Researcher: The target is the mutator protein MutT from Cyanophyceae: MSKEQVHVAIAILYQNNQYLMQLRDNIPTIAYPAHWALFGGHIEPGETPEIAVQREILEEIGYILPQVAKFGCYPDQTVVRHVFHAPLLVEFDQLVLNEGWDMGLLTPDDIRRGKFYSANADDEKPLGAVAQQILLEFMEVSH

The starting minibinder is: MVTREELLREFEEVFRENGVELPKNRKTGKAFTLKSFLDQVEIAAKAKGEDFEDVARALFEIFLNIAKKRKRRRRR

Co-folded model of the target and the binder:
């Protein structure tokens, strides 16, 4: 029985009823290649999920979270997702995409539809199923 | 009491001493600056009701480590 799970910290970042997402690189060796997902990454040894999400968001888009509020935990067979949420208090064009193929602000309709256009890919790309589920649940309880 | 400008100069000096470069937007080539970092710290500290300098110093260690990590990964 091998039950070791990877722990990740990810963030729901919202502004004007829109949600910031990352288009993951189109690399066959990563999870959800070329899918819209939430920003975040691995929790490092000795790191709490709260520190990890702050570090990852700063690293990936140059954004300092104004709060570290936990939404929930989403385990599957191989990954445990620690999900946080915070407002996006800067303009979208002030963010710096340091990891991933593209980023965008998605509306609730975009999220329900499950796909969104990427200028960098010049194509519509699907949302990752887990990221979509998390956002739909967040929108249902948060308004 | 340390001013924002004094803190910026202190952090710039630390970056210079460590020979690290600021991350750049891959599309525009614009660097994410320590000034921009402190702008965001100001917003976050206000939102948390915490002291600007305390928040800035705590987050700067994270930011510096990110920048050092990028320098190590740029080995030709």
């Amino acid at each position: 029985m091998s039950k070791e799970q990877v722990h990740v910290a990810i963030a729901i970042l919202y502004q004007n009823n829109q949600y910031l997402m990352q288009l993951r690189d189109n690399i066959p060796t990563i999870a959800y290649p070329a899918h819209w997902a939430l920003f975040g990454g691995h929790i490092e040894p000795g790191e709490t999920p709260e520190i990890a999400v702050q570090r990852e968001i700063l690293e990936e888009i140059g954004y300092i979270l104004p709060q570290v509020a936990k939404f929930g935990c989403y385990p599957d067979q191989t990954v445990v997702r620690h999900v946080f949420h915070a407002p996006l208090l800067v303009e979208f064009d002030q963010l710096v995409l340091n990891e991933g193929w593209d980023m965008g602000l998605l509306t609730p309709d975009d999220i329900r539809r499950g796909k969104f256009y990427s200028a960098n890919a010049d194509d519509e790309k699907p949302l990752g199923a887990v990221a979509q589920q998390i956002l739909l649940e967040f929108m249902e309880v948060s308004h | 009491m340390v001013t924002r400008e004094e803190l910026l100069r202190e952090f710039e000096e630390v970056f210079r001493e460590n020979g690290v470069e600021l991350p750049k937007n891959r599309k525009t080539g614009k660097a994410f600056t320590l000034k921009s970092f402190l702008d965001q710290v100001e917003i976050a500290a206000k939102a948390k009701g915490e002291d600007f300098e305390d928040v800035a110093r705590a987050l700067f260690e994270i930011f510096l480590n990110i920048a050092k990590k990028r320098k190590r990964r740029r080995r030709r």

Modeller: Nothing here is measured in a lab; the structures and the effect of every change are computed predictions.

Researcher: In which direction do the binder replacements Q40F and R76W together shift affinity?

Modeller: Downward; predicted affinity drops, and the candidate has no reliable pose. Q40, in the binder's second helix, hydrogen-bonds to the backbone of target G62 and I64 and packs against Y63, I64 and V90. Phenylalanine cannot make those bonds. Binder R76, at the tail, has no steady contact, so Q40F is the likelier cause, though the pair doesn't isolate it.

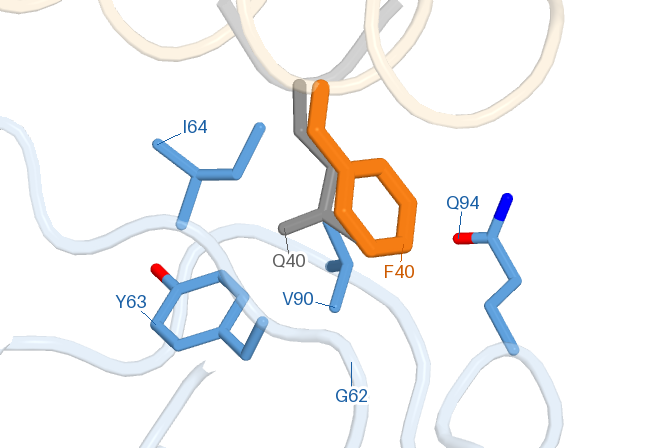
Q40F near target G62, Y63, I64 and V90, with the old side chain gray, the new one orange and target residues blue, as in all close-ups. Each close-up shows one of several predicted models, with close polar atoms joined by dashes; the text counts only contacts that most of the models share.

Researcher: How does I62M compare with the parent sequence, our best design so far?

Modeller: It is predicted to outperform it. In the binder's third helix, I62 packs only against target R55, while methionine also reaches Q54 and L58. A longer, flexible side chain seems to lie better along this target helix. I62M is carried forward.

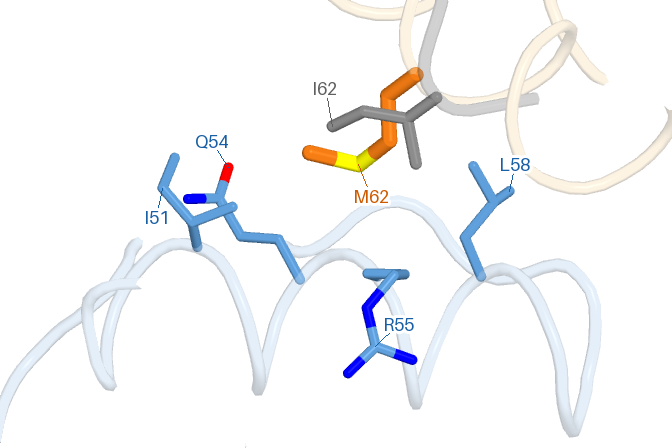
I62M beside target I51, Q54, R55 and L58.

Researcher: If we swap in F37L, does the binder hold on any differently?

Modeller: Yes, it is expected to lose hold. F37, in the second helix, packs against target I64, and with leucine no dependable pose emerges. Leucine is still hydrophobic, so the ring's size or shape probably matters.

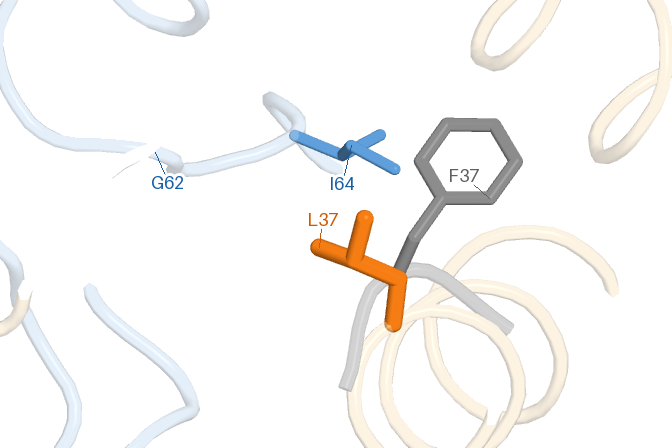
F37L, laid onto the earlier design's pose, with target G62 and I64.

Researcher: Does the A44I candidate retain less affinity than the parent sequence?

Modeller: Yes, it is predicted to retain less. Binder A44, in the second helix, only grazes target I64, L65 and P66. Isoleucine packs against I64, P66 and L89, but the pose shifts. Binder N25 and I43 gain contacts, while M62 loses target R55 and L58, and binder I66 loses E59. The extra bulk may lever the third helix away.

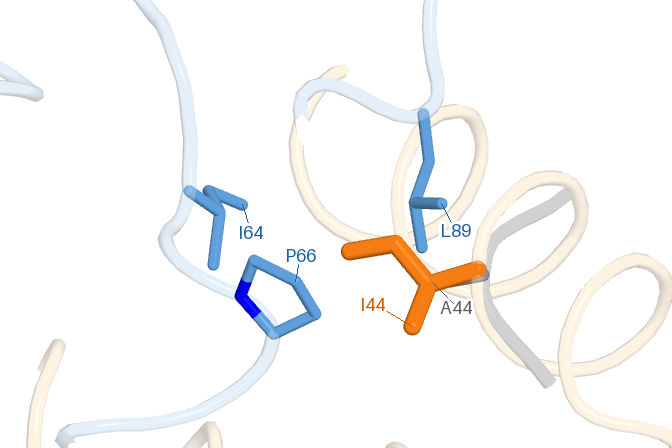
A44I with target I64, P66 and L89, the old binder laid onto the new pose.

Researcher: How does I66R affect the binder?

Modeller: It is predicted to underperform by a wide margin, with no credible pose. Binder I66, in the third helix, rests on target R55, L58 and E59. Arginine might in principle pair with E59, but it also puts a positive charge near R55 and replaces a compact hydrophobic group, which plausibly spoils the fit.

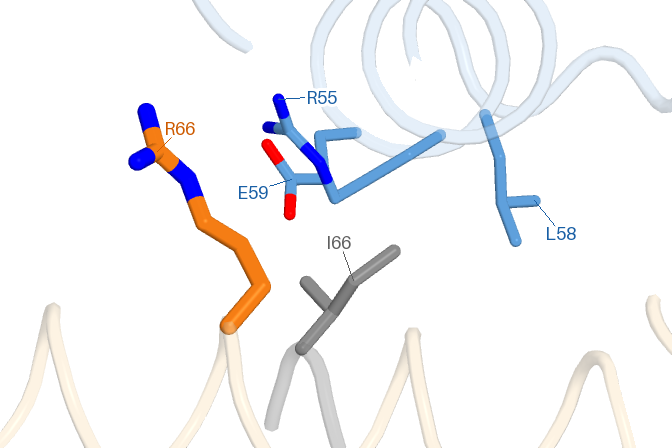
I66R facing target R55, L58 and E59.

Researcher: Do I43M and A44M together undermine what the parent sequence does well?

Modeller: Yes, the prediction is that they do. In the second helix, M43 keeps isoleucine's contact with target L89, and M44 packs against I64 and P66, which alanine merely brushes. Binder N25 trades a hydrogen bond to the target L97 backbone for packing on V96, and M62 again loses L58. That echoes A44I and suggests crowding at 44, though I43M may contribute.

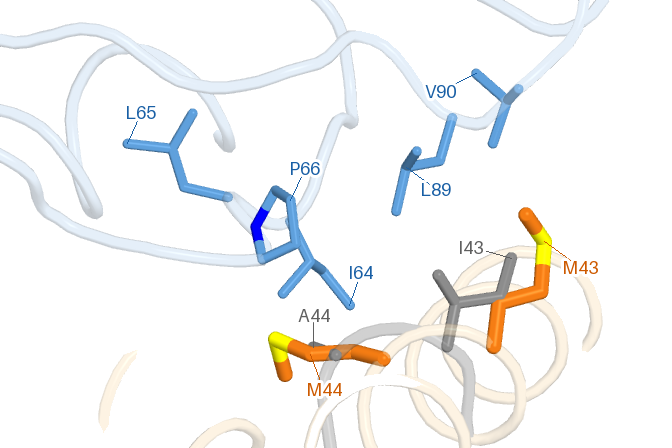
I43M and A44M with target I64, L65, P66, L89 and V90.

Researcher: Which way does affinity move with F37L plus F63Y?

Modeller: Downward, by prediction, and no trustworthy pose forms. In the parent sequence, F37 meets target I64, and F63, in the third helix, meets L58. F37L already fares poorly alone, so this says little about adding a hydroxyl at 63.

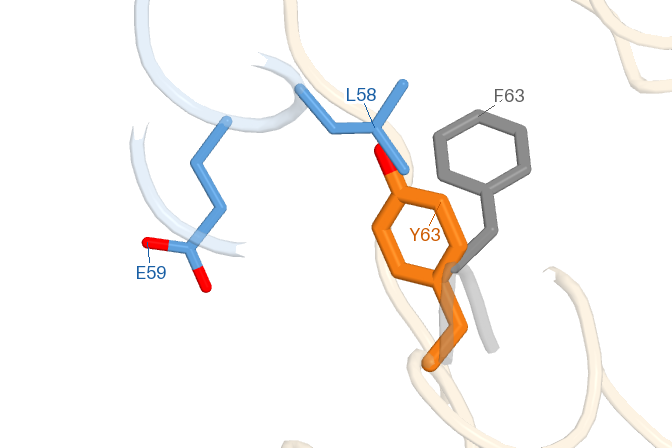
F63Y near target L58 and E59.

Researcher: How does a candidate with F63T and I66L compare?

Modeller: It falls short in predicted affinity. The small, polar threonine hardly reaches target L58, which phenylalanine packs against. Leucine at 66 keeps E59 but gives up R55 and L58, and binder M62 loses Q54. Thinner coverage of the target helix probably explains the drop, but I can't divide it between the replacements.

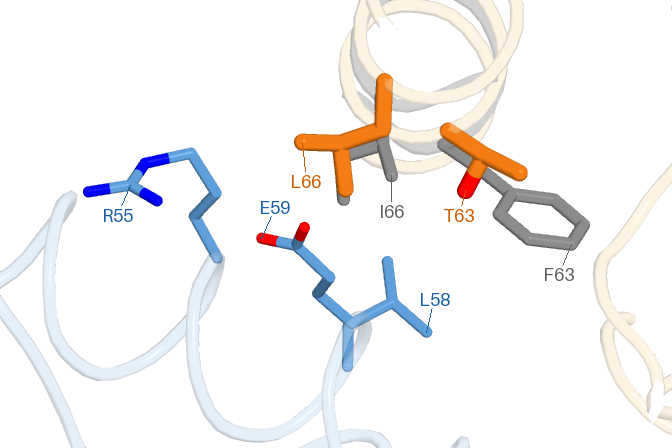
F63T and I66L opposite target R55, L58 and E59.

Researcher: Does Q40W change the binder's hold?

Modeller: Yes, the modelled hold is far weaker, and the binder finds no convincing placement. Tryptophan is much bulkier than glutamine and lacks the amide that bonds to the backbone of target G62 and I64. With the earlier Q40F candidate, this suggests the site needs a slim polar group.

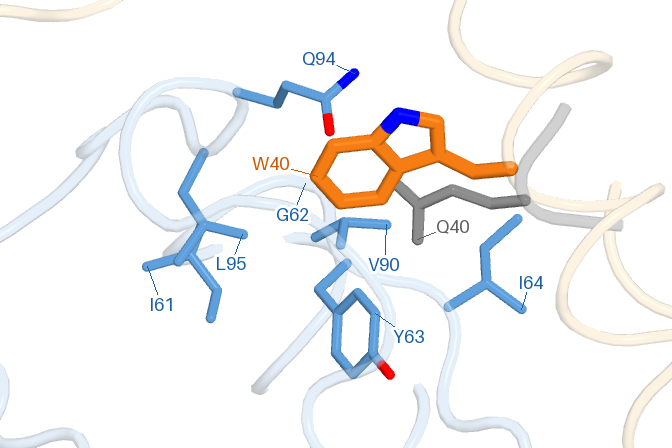
Q40W amid target I61, G62, Y63, I64, V90, Q94 and L95.

Researcher: Does K69Y leave less affinity?

Modeller: Yes, less is predicted. K69, in the third helix, forms a salt bridge with target E44, although it also sits near the positive R55. Tyrosine makes no lasting contact. The salt bridge is apparently worth more than relief from that repulsion.

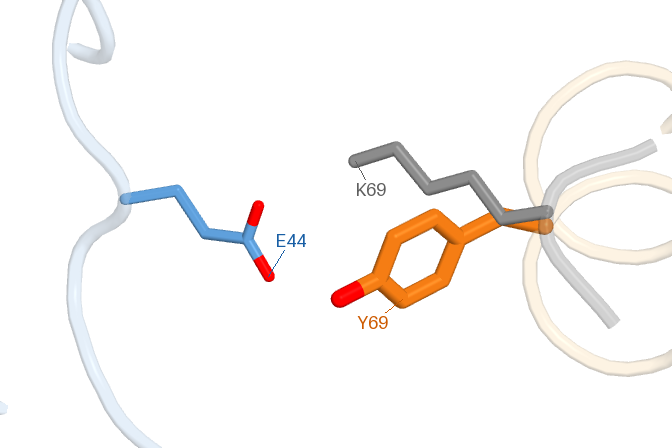
K69Y with target E44.

Researcher: What is the effect of K48V with I66Y?

Modeller: The pair probably underperforms the parent sequence. K48, in the second helix, just skims target Q54, L65 and P66, whereas valine packs against Q67. Tyrosine at 66 keeps L58 and E59 and hydrogen-bonds to the E59 backbone, but loses R55, as does binder M62. Binder N25 and A44 gain packing on V96 and P66. Losing R55 may outweigh these gains, though neither replacement is isolated.

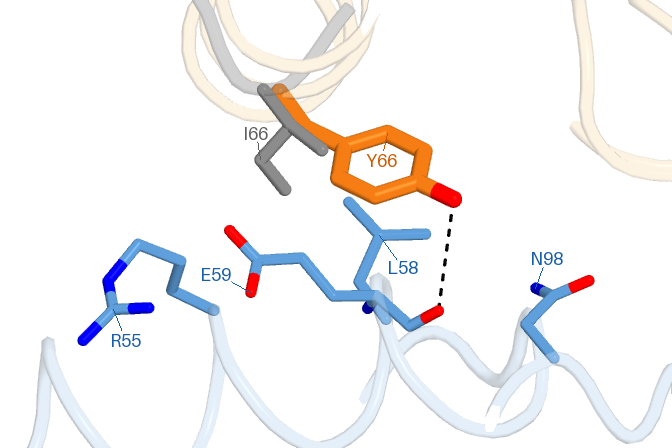
I66Y with target R55, L58, E59 and N98.

Researcher: Does I66V undermine the parent sequence?

Modeller: Yes, predicted binding weakens. Valine, one carbon smaller, touches target E59 but no longer R55 or L58. Binder N25 also loses its bond to the L97 backbone, and F32 its contact with L58. Isoleucine's particular reach and shape seem to suit this spot.

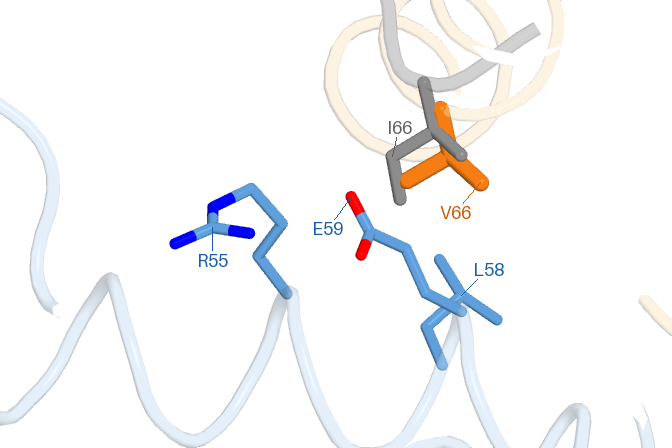
I66V beside target R55, L58 and E59.

Researcher: Where do V41Y and A47T together take affinity?

Modeller: Sharply downward in the prediction, with no reliable pose. Both sit in the second helix, where V41 packs against target I64 and A47 lightly touches P66. A large ring may not fit where valine does, but threonine's polar group could also play a part.

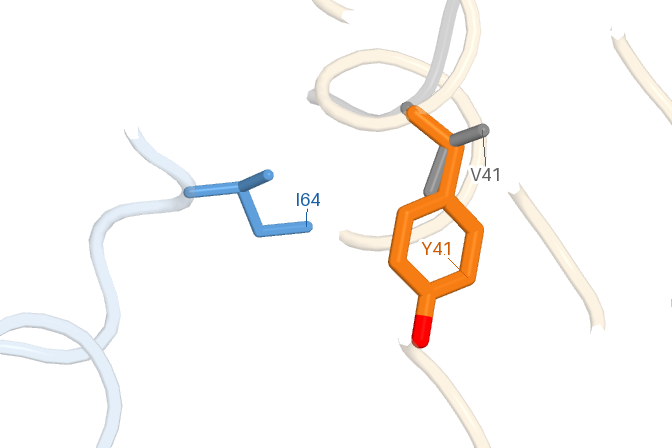
V41Y next to target I64.

Researcher: How does A47V compare with the parent sequence?

Modeller: It comes out ahead in predicted affinity. Valine turns alanine's glancing touch on target P66 into real packing, although binder F32 loses L58. A small hydrophobic branch likely fills spare room against the proline ring. A47V joins I62M in the parent sequence.

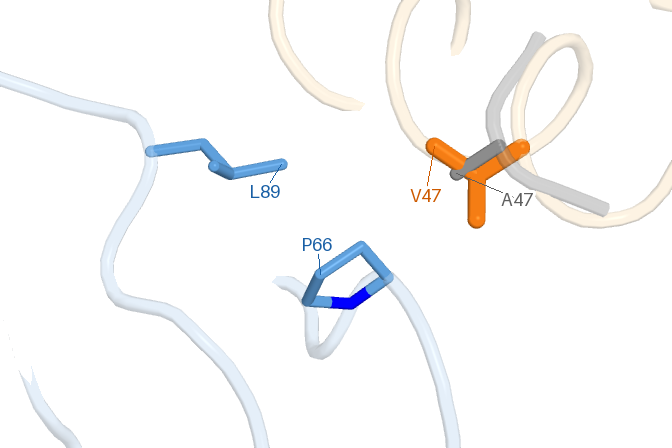
A47V with target P66 and L89.

Researcher: With P23Q and N25S, does the binder hold on differently?

Modeller: Yes, it is predicted to hold on far better. Both lie in a binder loop. P23 scarcely meets target V96 and N98, while glutamine packs against N98 and hydrogen-bonds to its backbone. N25 bonds to the L95 backbone in the current parent sequence; serine bonds to the L97 backbone instead and packs against V96. Binder R26 gains G100, and K27 gains F92 and L97. The whole loop seems to settle more closely, so the credit is shared, and both replacements are kept.

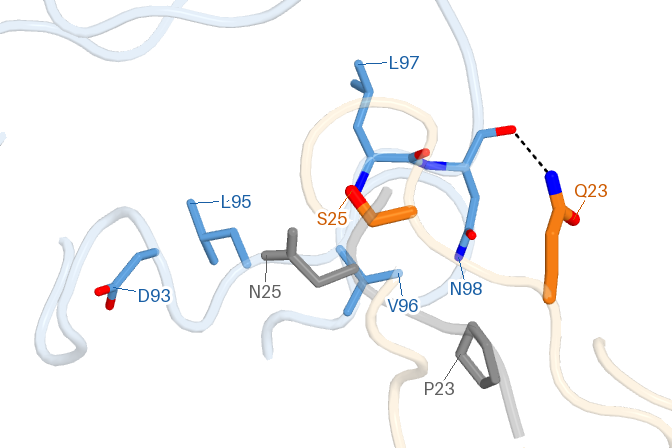
P23Q and N25S along target D93, L95, V96, L97 and N98.

Researcher: Does the L59V candidate retain less affinity?

Modeller: No, predicted affinity is about the same. At this third-helix position, both side chains pack against target I64. Binder K48 gains P66, F32 loses L58, and K69 is no longer close to R55, with no clear net effect. The parent sequence keeps L59.

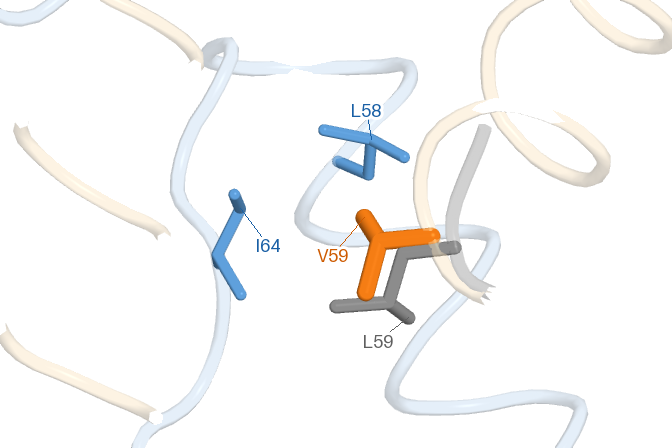
L59V near target L58 and I64.

Researcher: Which design is best overall?

Modeller: The one carrying P23Q, N25S, A47V and I62M. Its modelled interface is confident, and it is predicted to bind far better than the start. Its sequence is: MVTREELLREFEEVFRENGVELQKSRKTGKAFTLKSFLDQVEIAAKVKGEDFEDVARALFEMFLNIAKKRKRRRRR

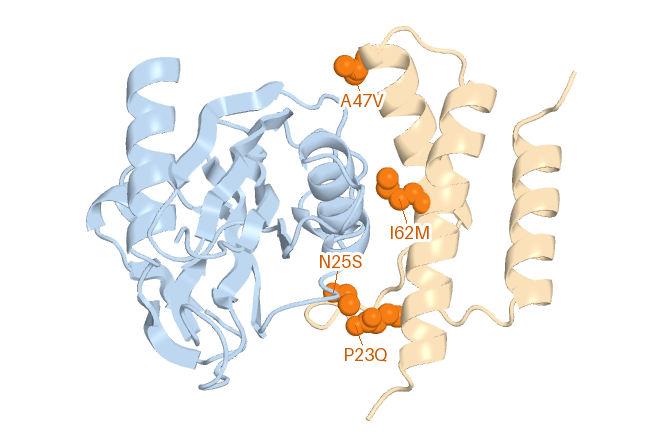
The final complex, with the target pale blue, the binder pale orange and side chains that differ from the start as orange spheres.

Researcher: What does this target want from a binder?

Modeller: Around target I64, the predictions favor hydrophobic packing from binder F37, V41 and leucine or valine at 59, with Q40 bonding to the exposed backbone. Nearby, they favor valine at 47 against P66, but a small residue at 44.

Along the target helix from Q54 to E59, they favor binder M62 and I66, with positive K69 reaching target E44. On the target loop from V96 to G100, they favor Q23 and S25 together as backbone hydrogen-bond partners. In that design, binder R26 and K27 also form salt bridges with target D25 and D102.

The predictions disfavor aromatics at 40, shrinking F37 to leucine, bulk at 44, arginine or valine at 66, and giving up the charge at 69. Added contacts appear to help when the rest of the interface stays largely in place.